# Fitting a minibinder to a Leuconostoc plasmid mobilization protein

The binder covered a long, mostly helical surface of a plasmid mobilization protein from Leuconostoc, where leucine, isoleucine and tyrosine side chains lay among polar and charged ones. All structures here were modelled, and the effect of each replacement was computed rather than measured.

Target sequence: MLNNAPNREKNIQKKIFVSKDENEKITKIMAQVGSHNFSDYARKRLTDKKIYHLDLTEIKEITVAISSEYTELQKIGNNINQIAKSLNSSATEATKEMLSAYENELNVLQKALRKKLKKAVDGK

Starting binder, 89 residues: LDEVVAELDRLVEEHPDSPDVLVGAFLAKQAIKLYRTMAEILGFSDEAEREFAEAALDGVEAVAAGERDPNEMLSDMRDVHLRILRRLQ

Co-folded model of the target and the binder:
């Protein structure tokens, strides 16, 4: 009677119950991202690689970490640009040498950030 | 993001005498590495990745065109990255 669609790839049903407040939040989030298909939205959220609940404090801490990395990149860009603009026809080669020197330092900083963030996330 | 990195390399080859393009492409690649680390650990969506990739390419192309400097590009990429992060709240 109800199941006259025998060739469905997605044929396993999952059900949830939500509170009124939870339903309002789900509806708001789906509207913000333009999603009209609850099943598609729910599958994407549930099959993400990691499940995290980041509170406001944690978002602020990660925001500071990301912003600090961009600040370091901007300082490098400023330093190289000031030196390279003062050079003649060899400015490009001098720029390549300076970028190469910074790359190892940046790799060390990124590895430290990765380790710190992964430790914080794994504690959940 | 691999396609964006390849396009950044092509832009550097097309502008061999421009330190701005060299610096812009280098800094965009570093921002992409940061994004990949955050996406791997926090689980950003495929749509977020396309949004960030577009910002990176548009930014370096604007630097190559002389319309933006690398710091303006980085500010735009940072804003996109942080907007993506806030979606996890």

The binder's helix 2 ran from target Ala91 to Val121, while helix 4 followed the target from Leu54 to Asn78. Both reached target Ile66, Tyr70 and Leu73. Below, residues belong to the binder unless identified as the target's.

## Design 1

Ser18→Tyr/Phe26→Met was computed to be neutral relative to the starting design, which stayed in place. Loop position 18 only grazed target Thr92 with either side chain. In helix 2, Met26 kept the phenylalanine's contacts with target Leu99 and Glu103 but lost Leu106, suggesting that a flexible hydrophobic chain could do much of the ring's work.

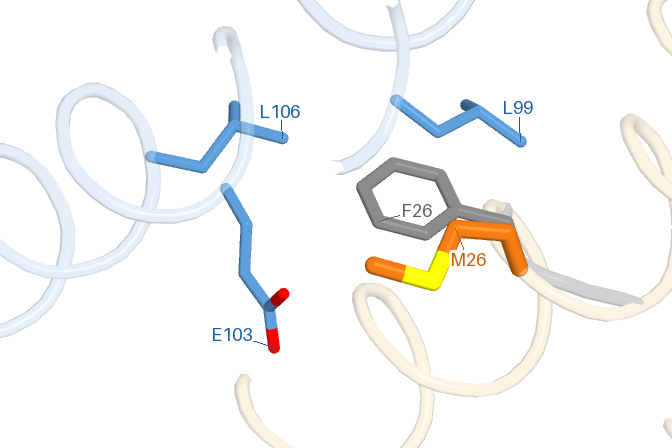
Phe26→Met, with the old side chain gray, the new one orange, and target Leu99, Glu103 and Leu106 blue. Dashes in these pictures mark polar contacts in a single prediction; the text follows the consensus of the predictions, so the two can differ.

## Design 2

Pro19→Val/Met77→Tyr was computed to be favorable. Early in helix 2, proline had touched target Ala91, and valine reached Ala84 as well. In helix 4, Tyr77 rested against target Tyr70, which methionine had only brushed. Better coverage of the small alanines or the aromatic pairing could explain the gain. Both replacements were carried forward in the best design so far.

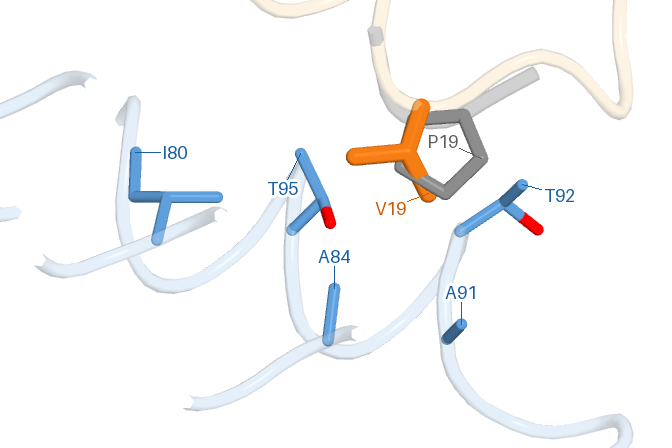
Pro19→Val near target Ile80, Ala84, Ala91, Thr92 and Thr95.

## Design 3

Against the new best, Phe44→Tyr/Leu74→Phe/Gln89→Leu was computed to be unfavorable. Phe74 in helix 4 kept target Leu73 and Gln74 but lost Tyr70, perhaps because a rigid ring fitted less well than leucine. In the loops, Tyr44 gained only a glancing contact with target Ile66, and position 89 moved from target Leu56 to Ile59.

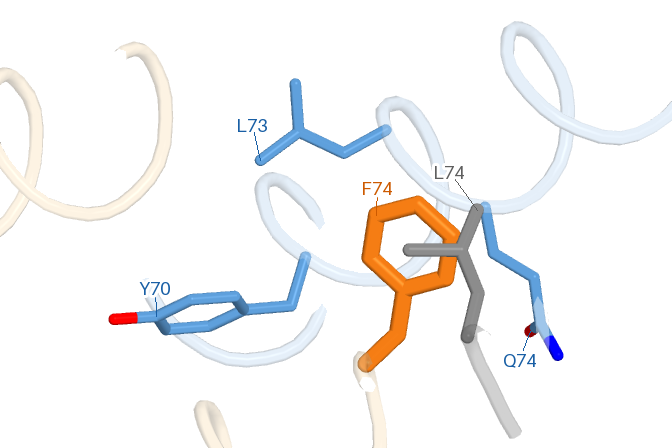
Leu74→Phe beside target Tyr70, Leu73 and Gln74.

## Design 4

Leu27→Phe/Ala31→Gly/Ile41→Lys was computed to be strongly unfavorable, leaving no reliable model of the complex. Along helix 2, Leu27 had met target Leu73, Ala31 target Tyr70, and Ile41 target Arg114, Leu117, Lys118 and Val121. Crowding by phenylalanine, a helix loosened by glycine and repulsion between positive charges were all plausible causes.

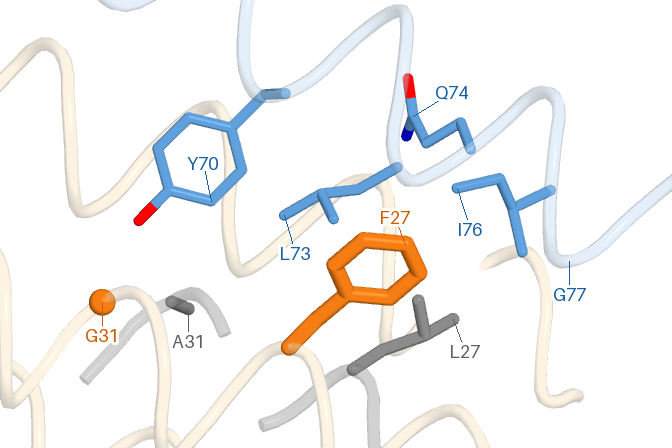
Leu27→Phe/Ala31→Gly overlaid on the earlier pose, near target Tyr70, Leu73 and Ile76.

## Design 5

The computed effect of Leu22→Phe/Glu40→Met/Phe52→Leu was unfavorable. In helix 2, uncharged Met40 gave up the salt bridge to target Arg114, and Phe22 kept target Thr92 and Lys96 but lost Thr95. Position 52 in helix 3 lost its faint contact with target Tyr70. Any of these losses might have contributed.

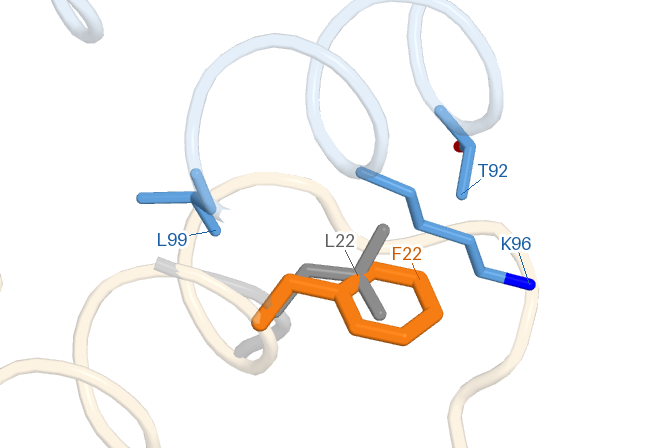
Leu22→Phe near target Thr92, Lys96 and Leu99, with the old binder overlaid on the new pose.

## Design 6

Asn71→Gln/Leu74→Ile/Leu82→Lys, all in helix 4, made little computed difference and was not retained. Gln71 preserved the hydrogen bonds to target Gln74 and Asn78, and Ile74 met target Tyr70, Leu73 and Gln74 as leucine had, consistent with their conserved chemistry. Lys82 still lay against target Thr63 but no longer reached Ile66.

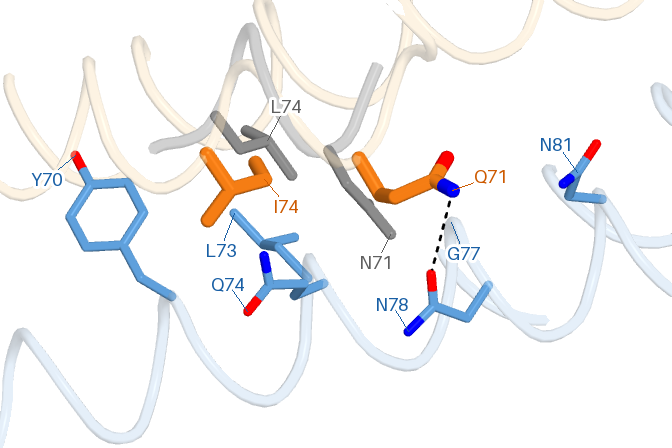
Asn71→Gln/Leu74→Ile with target Tyr70, Leu73, Gln74, Gly77 and Asn78.

## Design 7

Phe52→Asp/Leu74→Phe/Leu82→Met was computed to be unfavorable. Position 74 left target Tyr70, Leu73 and Gln74 for Ile76 and Gly77, while Met82 lost hold of target Thr63 and Ile66, suggesting that helix 4 sat differently. Asp52 made no lasting target contact, and its charge may have disturbed the binder's own packing.

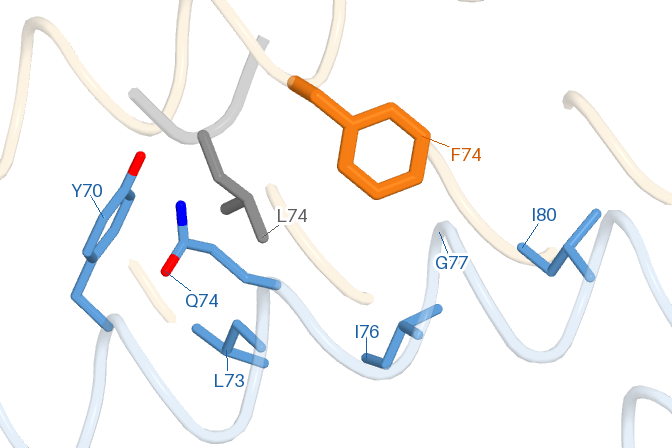
Leu74→Phe among target Tyr70, Leu73, Gln74, Ile76 and Gly77.

## Design 8

For Leu22→Met/Ala31→Leu/Leu85→Met, the computed result was unfavorable. Met22 added target Leu99 and Leu31 added target Leu73, while Met85 in helix 4 traded target Ile59 and Thr63 for Ile66. Elsewhere, Leu34 lost target Tyr70, and Lys33 and Thr37 lost hydrogen bonds to target Gln110. The added bulk may have displaced neighbouring contacts.

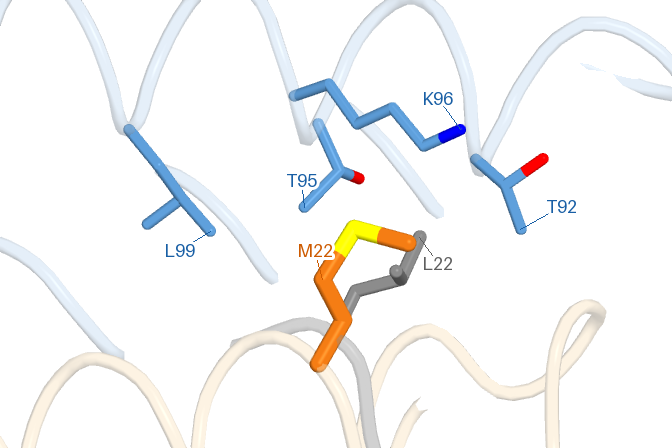
Leu22→Met beside target Thr92, Thr95, Lys96 and Leu99.

## Design 9

Leu42→Trp/Leu74→Met/Tyr77→Arg was computed to be neutral and was not kept. At the end of helix 2, Leu42 had touched target Ile62, and tryptophan extended to Tyr52, Leu117 and Val121 too. Met74 and Arg77 retained their predecessors' partners. Losses elsewhere, including the hydrogen bond from Asn71 to target Asn78, may have offset the wider coverage.

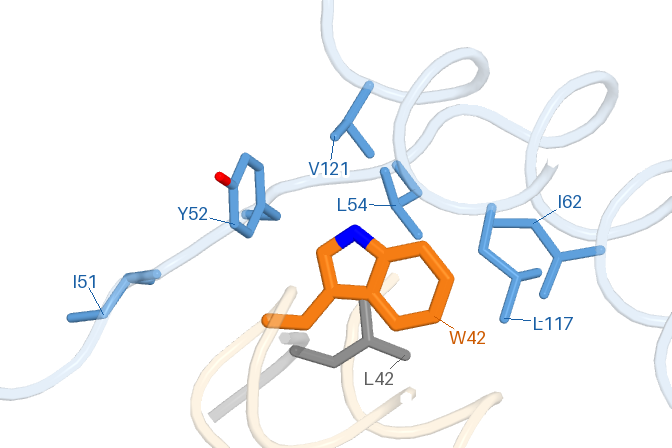
Leu42→Trp among target Tyr52, Leu54, Ile62, Leu117 and Val121.

## Design 10

Met38→Ala/Gln89→Leu was computed to be strongly unfavorable, and the binder could not be placed with confidence. Met38 in helix 2 had bridged target Ile66 and Leu117, and the terminal Gln89 had touched target Leu56. Alanine may have left unfilled space in this particular sequence, but there were no new contacts to test that idea.

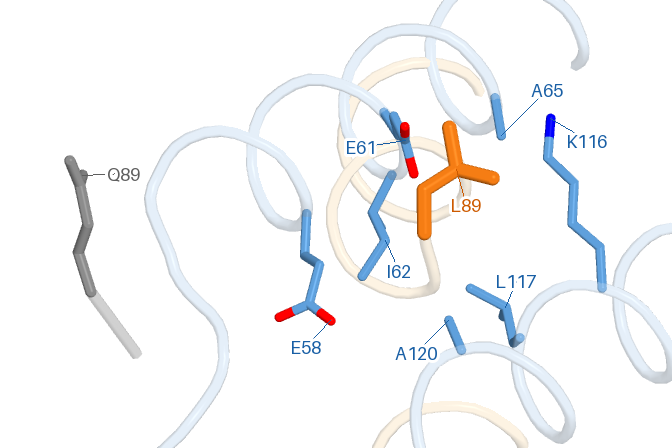
Gln89→Leu overlaid on the earlier pose, with target Glu58, Glu61, Ile62 and Leu117.

## Design 11

Lys33→Leu/Leu42→Gln, both in helix 2, was computed to be unfavorable. Position 33 exchanged hydrogen bonds with target Asn107 and Gln110 for simple packing against Gln110. Gln42 touched target Leu54 instead of Ile62. Each arguably mismatched its surroundings, with a hydrocarbon facing amides and an amide facing hydrocarbon.

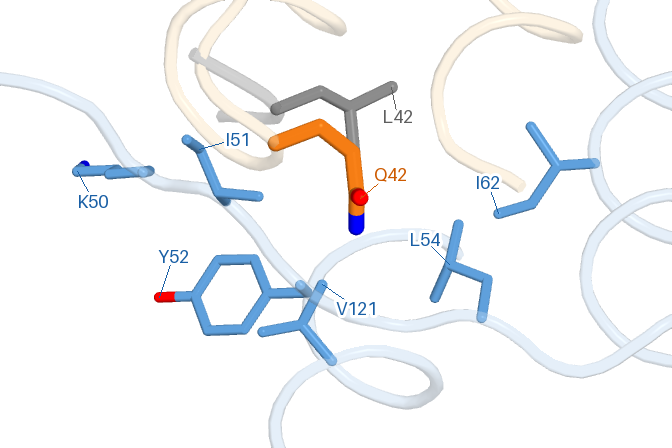
Leu42→Gln near target Tyr52, Leu54, Ile62 and Val121.

## Design 12

The computed effect of Phe26→Val/Leu74→Glu was strongly unfavorable. The shorter Val26 kept target Leu99 but lost Glu103 and Leu106. Glu74 stayed beside target Tyr70 and Gln74 but lost Leu73. Hydrophobic packing thus thinned on both helices, and partly burying a carboxylate probably added to the cost.

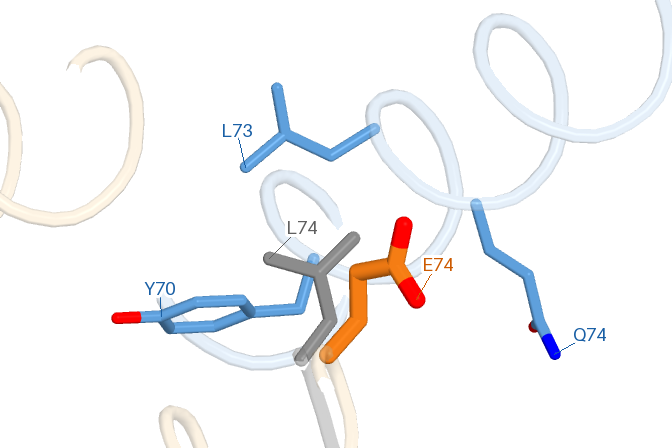
Leu74→Glu beside target Tyr70, Leu73 and Gln74.

## Design 13

Tyr77→Leu/Gln89→Ala was computed to be neutral, so the best design so far stood. Leu77 only skimmed target Tyr70, and Ala89 swapped packing against target Leu56 for a slight touch of Ile59. Neither original contact appeared essential in this background.

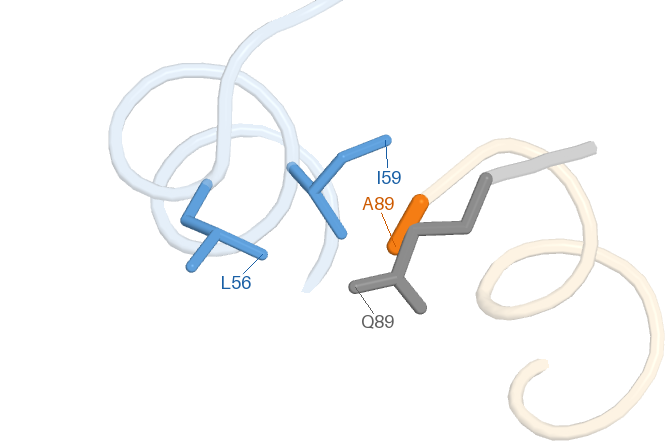
Gln89→Ala near target Leu56 and Ile59.

## Design 14

Val23→Ala/Met38→Leu/Arg78→Pro was computed to be unfavorable. In helix 2, Ala23 still met target Ile80, and Leu38 target Ile66 and Leu117. Pro78 kept target Tyr70 but lost Ser67. Proline lacks a backbone amide hydrogen and may have distorted helix 4, where Asn71 and Ser75 both lost hydrogen bonds to target Gln74.

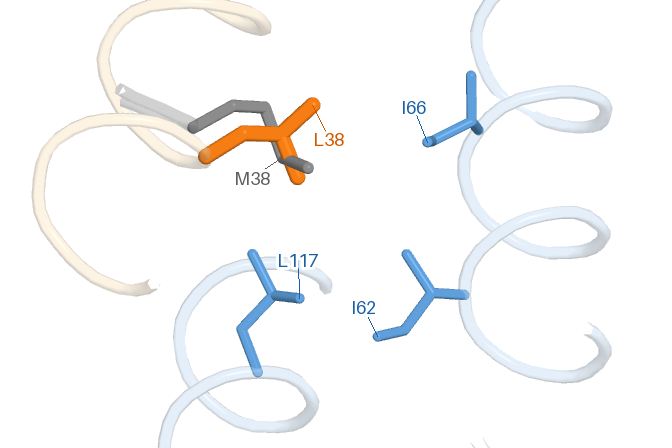
Met38→Leu with target Ile62, Ile66 and Leu117.

## Design 15

Met38→Leu/His81→Tyr gave an unfavorable computed result. Leu38 again kept methionine's partners. In helix 4, His81 had both packed against and hydrogen-bonded to target Tyr70, whereas Tyr81 retained only the contact with target Ile66. The larger ring may have spoiled that pairing, although a cost from branched Leu38 could not be excluded.

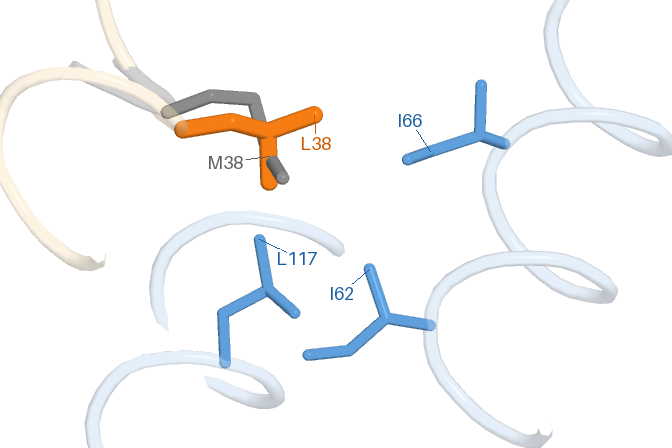
Met38→Leu beside target Ile62, Ile66 and Leu117.

## Design 16

Phe52→Glu/Asn71→Arg was computed to be strongly unfavorable, and no dependable binding arrangement emerged. Asn71 had hydrogen-bonded to target Gln74 and Asn78, a geometry that a long, charged arginine might not reproduce. Phe52 had hardly touched target Tyr70, so any harm from glutamate may have arisen within the binder's fold.

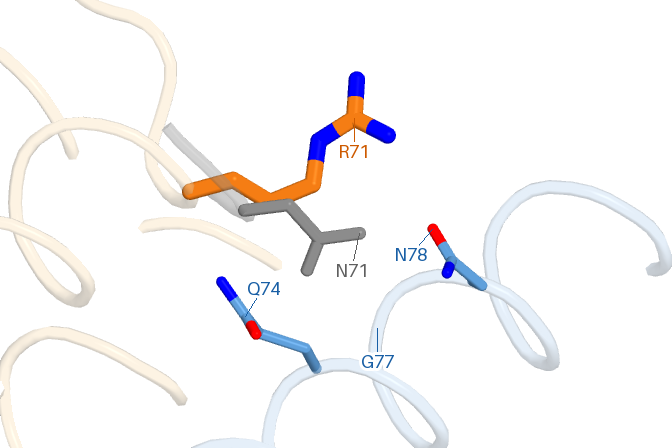
Asn71→Arg overlaid on the earlier pose, near target Gln74, Gly77 and Asn78.

## Design 17

Val19→Ile/Phe52→Tyr/Leu74→Phe was computed to be unfavorable. Ile19 added target Thr92 and Thr95, Tyr52 hydrogen-bonded to target Tyr70, and Phe74 kept leucine's partners, so the local contacts did not explain the result. Elsewhere, Val23 lost target Ile80, Ser75 its hydrogen bond to target Gln74, and Leu85 target Ile59.

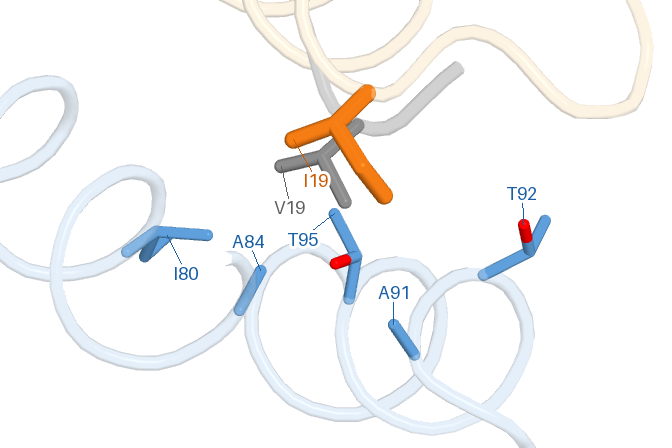
Val19→Ile among target Ile80, Ala84, Ala91, Thr92 and Thr95.

## Design 18

For Ile41→Lys/Gly43→Asn/Arg78→Phe, the computed outcome was strongly unfavorable, with the binder's placement left uncertain. Arg78 had lain against target Ser67 and Tyr70, while loop residue Gly43 had made no lasting contact. As in design 4, lysine replaced a hydrophobic residue beside target Arg114, Leu117 and Lys118, making it a suspect, though not an isolated cause.

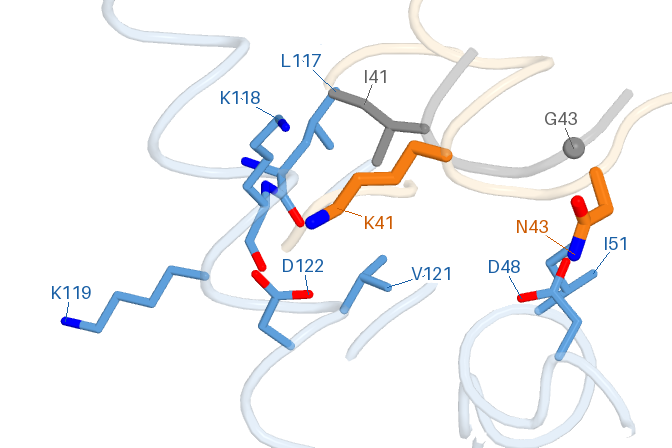
Ile41→Lys/Gly43→Asn overlaid on the earlier pose, near target Ile51, Leu117, Lys118 and Val121.

## Design 19

Gln30→Asn/Met38→Ala/Leu85→Phe was computed to be favorable and was carried forward. Phe85 kept target Ile59 and Ile62 and exchanged Thr63 for Leu54, giving the ring wholly hydrophobic partners. In helix 2, Asn30 kept target Leu106 but lost Leu73, and Ala38 left target Ile66 and only grazed Leu117.

Meanwhile, Leu34 gained target Leu73 and Gln110, and Thr37 gained target Leu113, although some contacts disappeared, such as Val23 with target Ile80. Smaller side chains on helix 2 and a larger one on helix 4 may have let the binder settle differently. The contrast with design 10 suggested that the effect of Ala38 depended on the accompanying replacements.

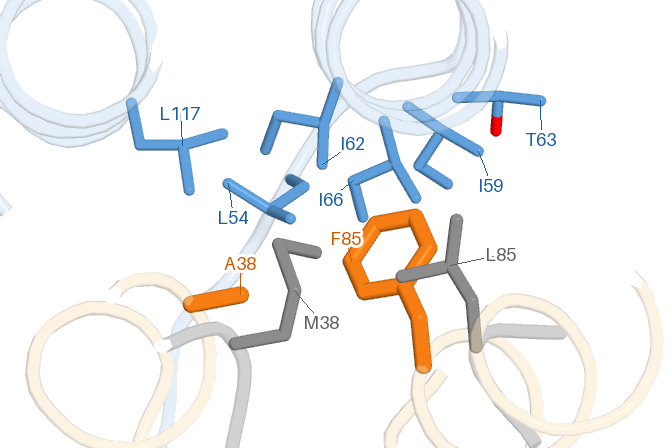
Leu85→Phe/Met38→Ala with target Leu54, Ile59, Ile62, Thr63, Ile66 and Leu117.

## The final design and what the target wants

Design 19 was the best overall, carrying Pro19→Val/Gln30→Asn/Met38→Ala/Met77→Tyr/Leu85→Phe. Together these were computed to be strongly favorable relative to the start, and the interface was predicted with confidence.

Final binder: LDEVVAELDRLVEEHPDSVDVLVGAFLAKNAIKLYRTAAEILGFSDEAEREFAEAALDGVEAVAAGERDPNEMLSDYRDVHLRIFRRLQ

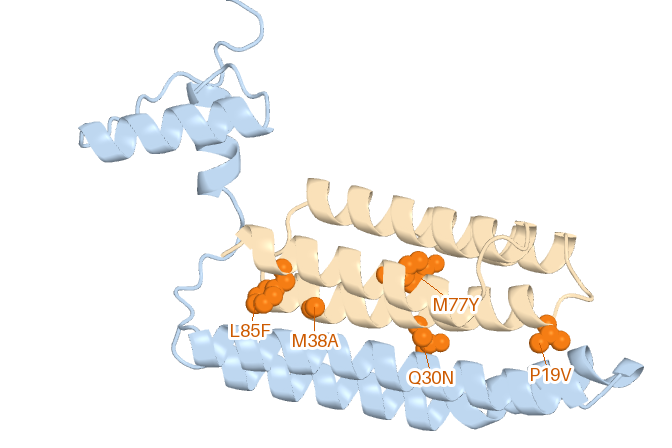
The final complex, with the target pale blue, the binder pale orange and side chains that differ from the start as orange spheres.

On helix 2, the predictions favored a hydrophobic stripe: Val19 against target Ala84 and Ala91, phenylalanine or methionine at 26 against target Leu99, Leu27 and Leu34 against target Leu73, Ile41 against target Leu117, and leucine or tryptophan at 42 against target Ile62. Alongside it, Thr37 hydrogen-bonded to target Gln110 and Glu40 paired with target Arg114.

On helix 4, they favored an amide at 71 for target Gln74 and Asn78, leucine, isoleucine or methionine at 74, His81 for target Tyr70, and Phe85, in combination with small Asn30 and Ala38, for the hydrophobic patch around target Ile59. Position 77 tolerated varied chemistry.

The predictions argued against lysine at 41, phenylalanine or glutamate at 74, proline or glycine within the contacting helices, and replacing Phe52. Each of these came with other replacements, so they are cautions drawn from combinations. Extra contact at one position was often not enough, and the fit of both helices needed to be judged together.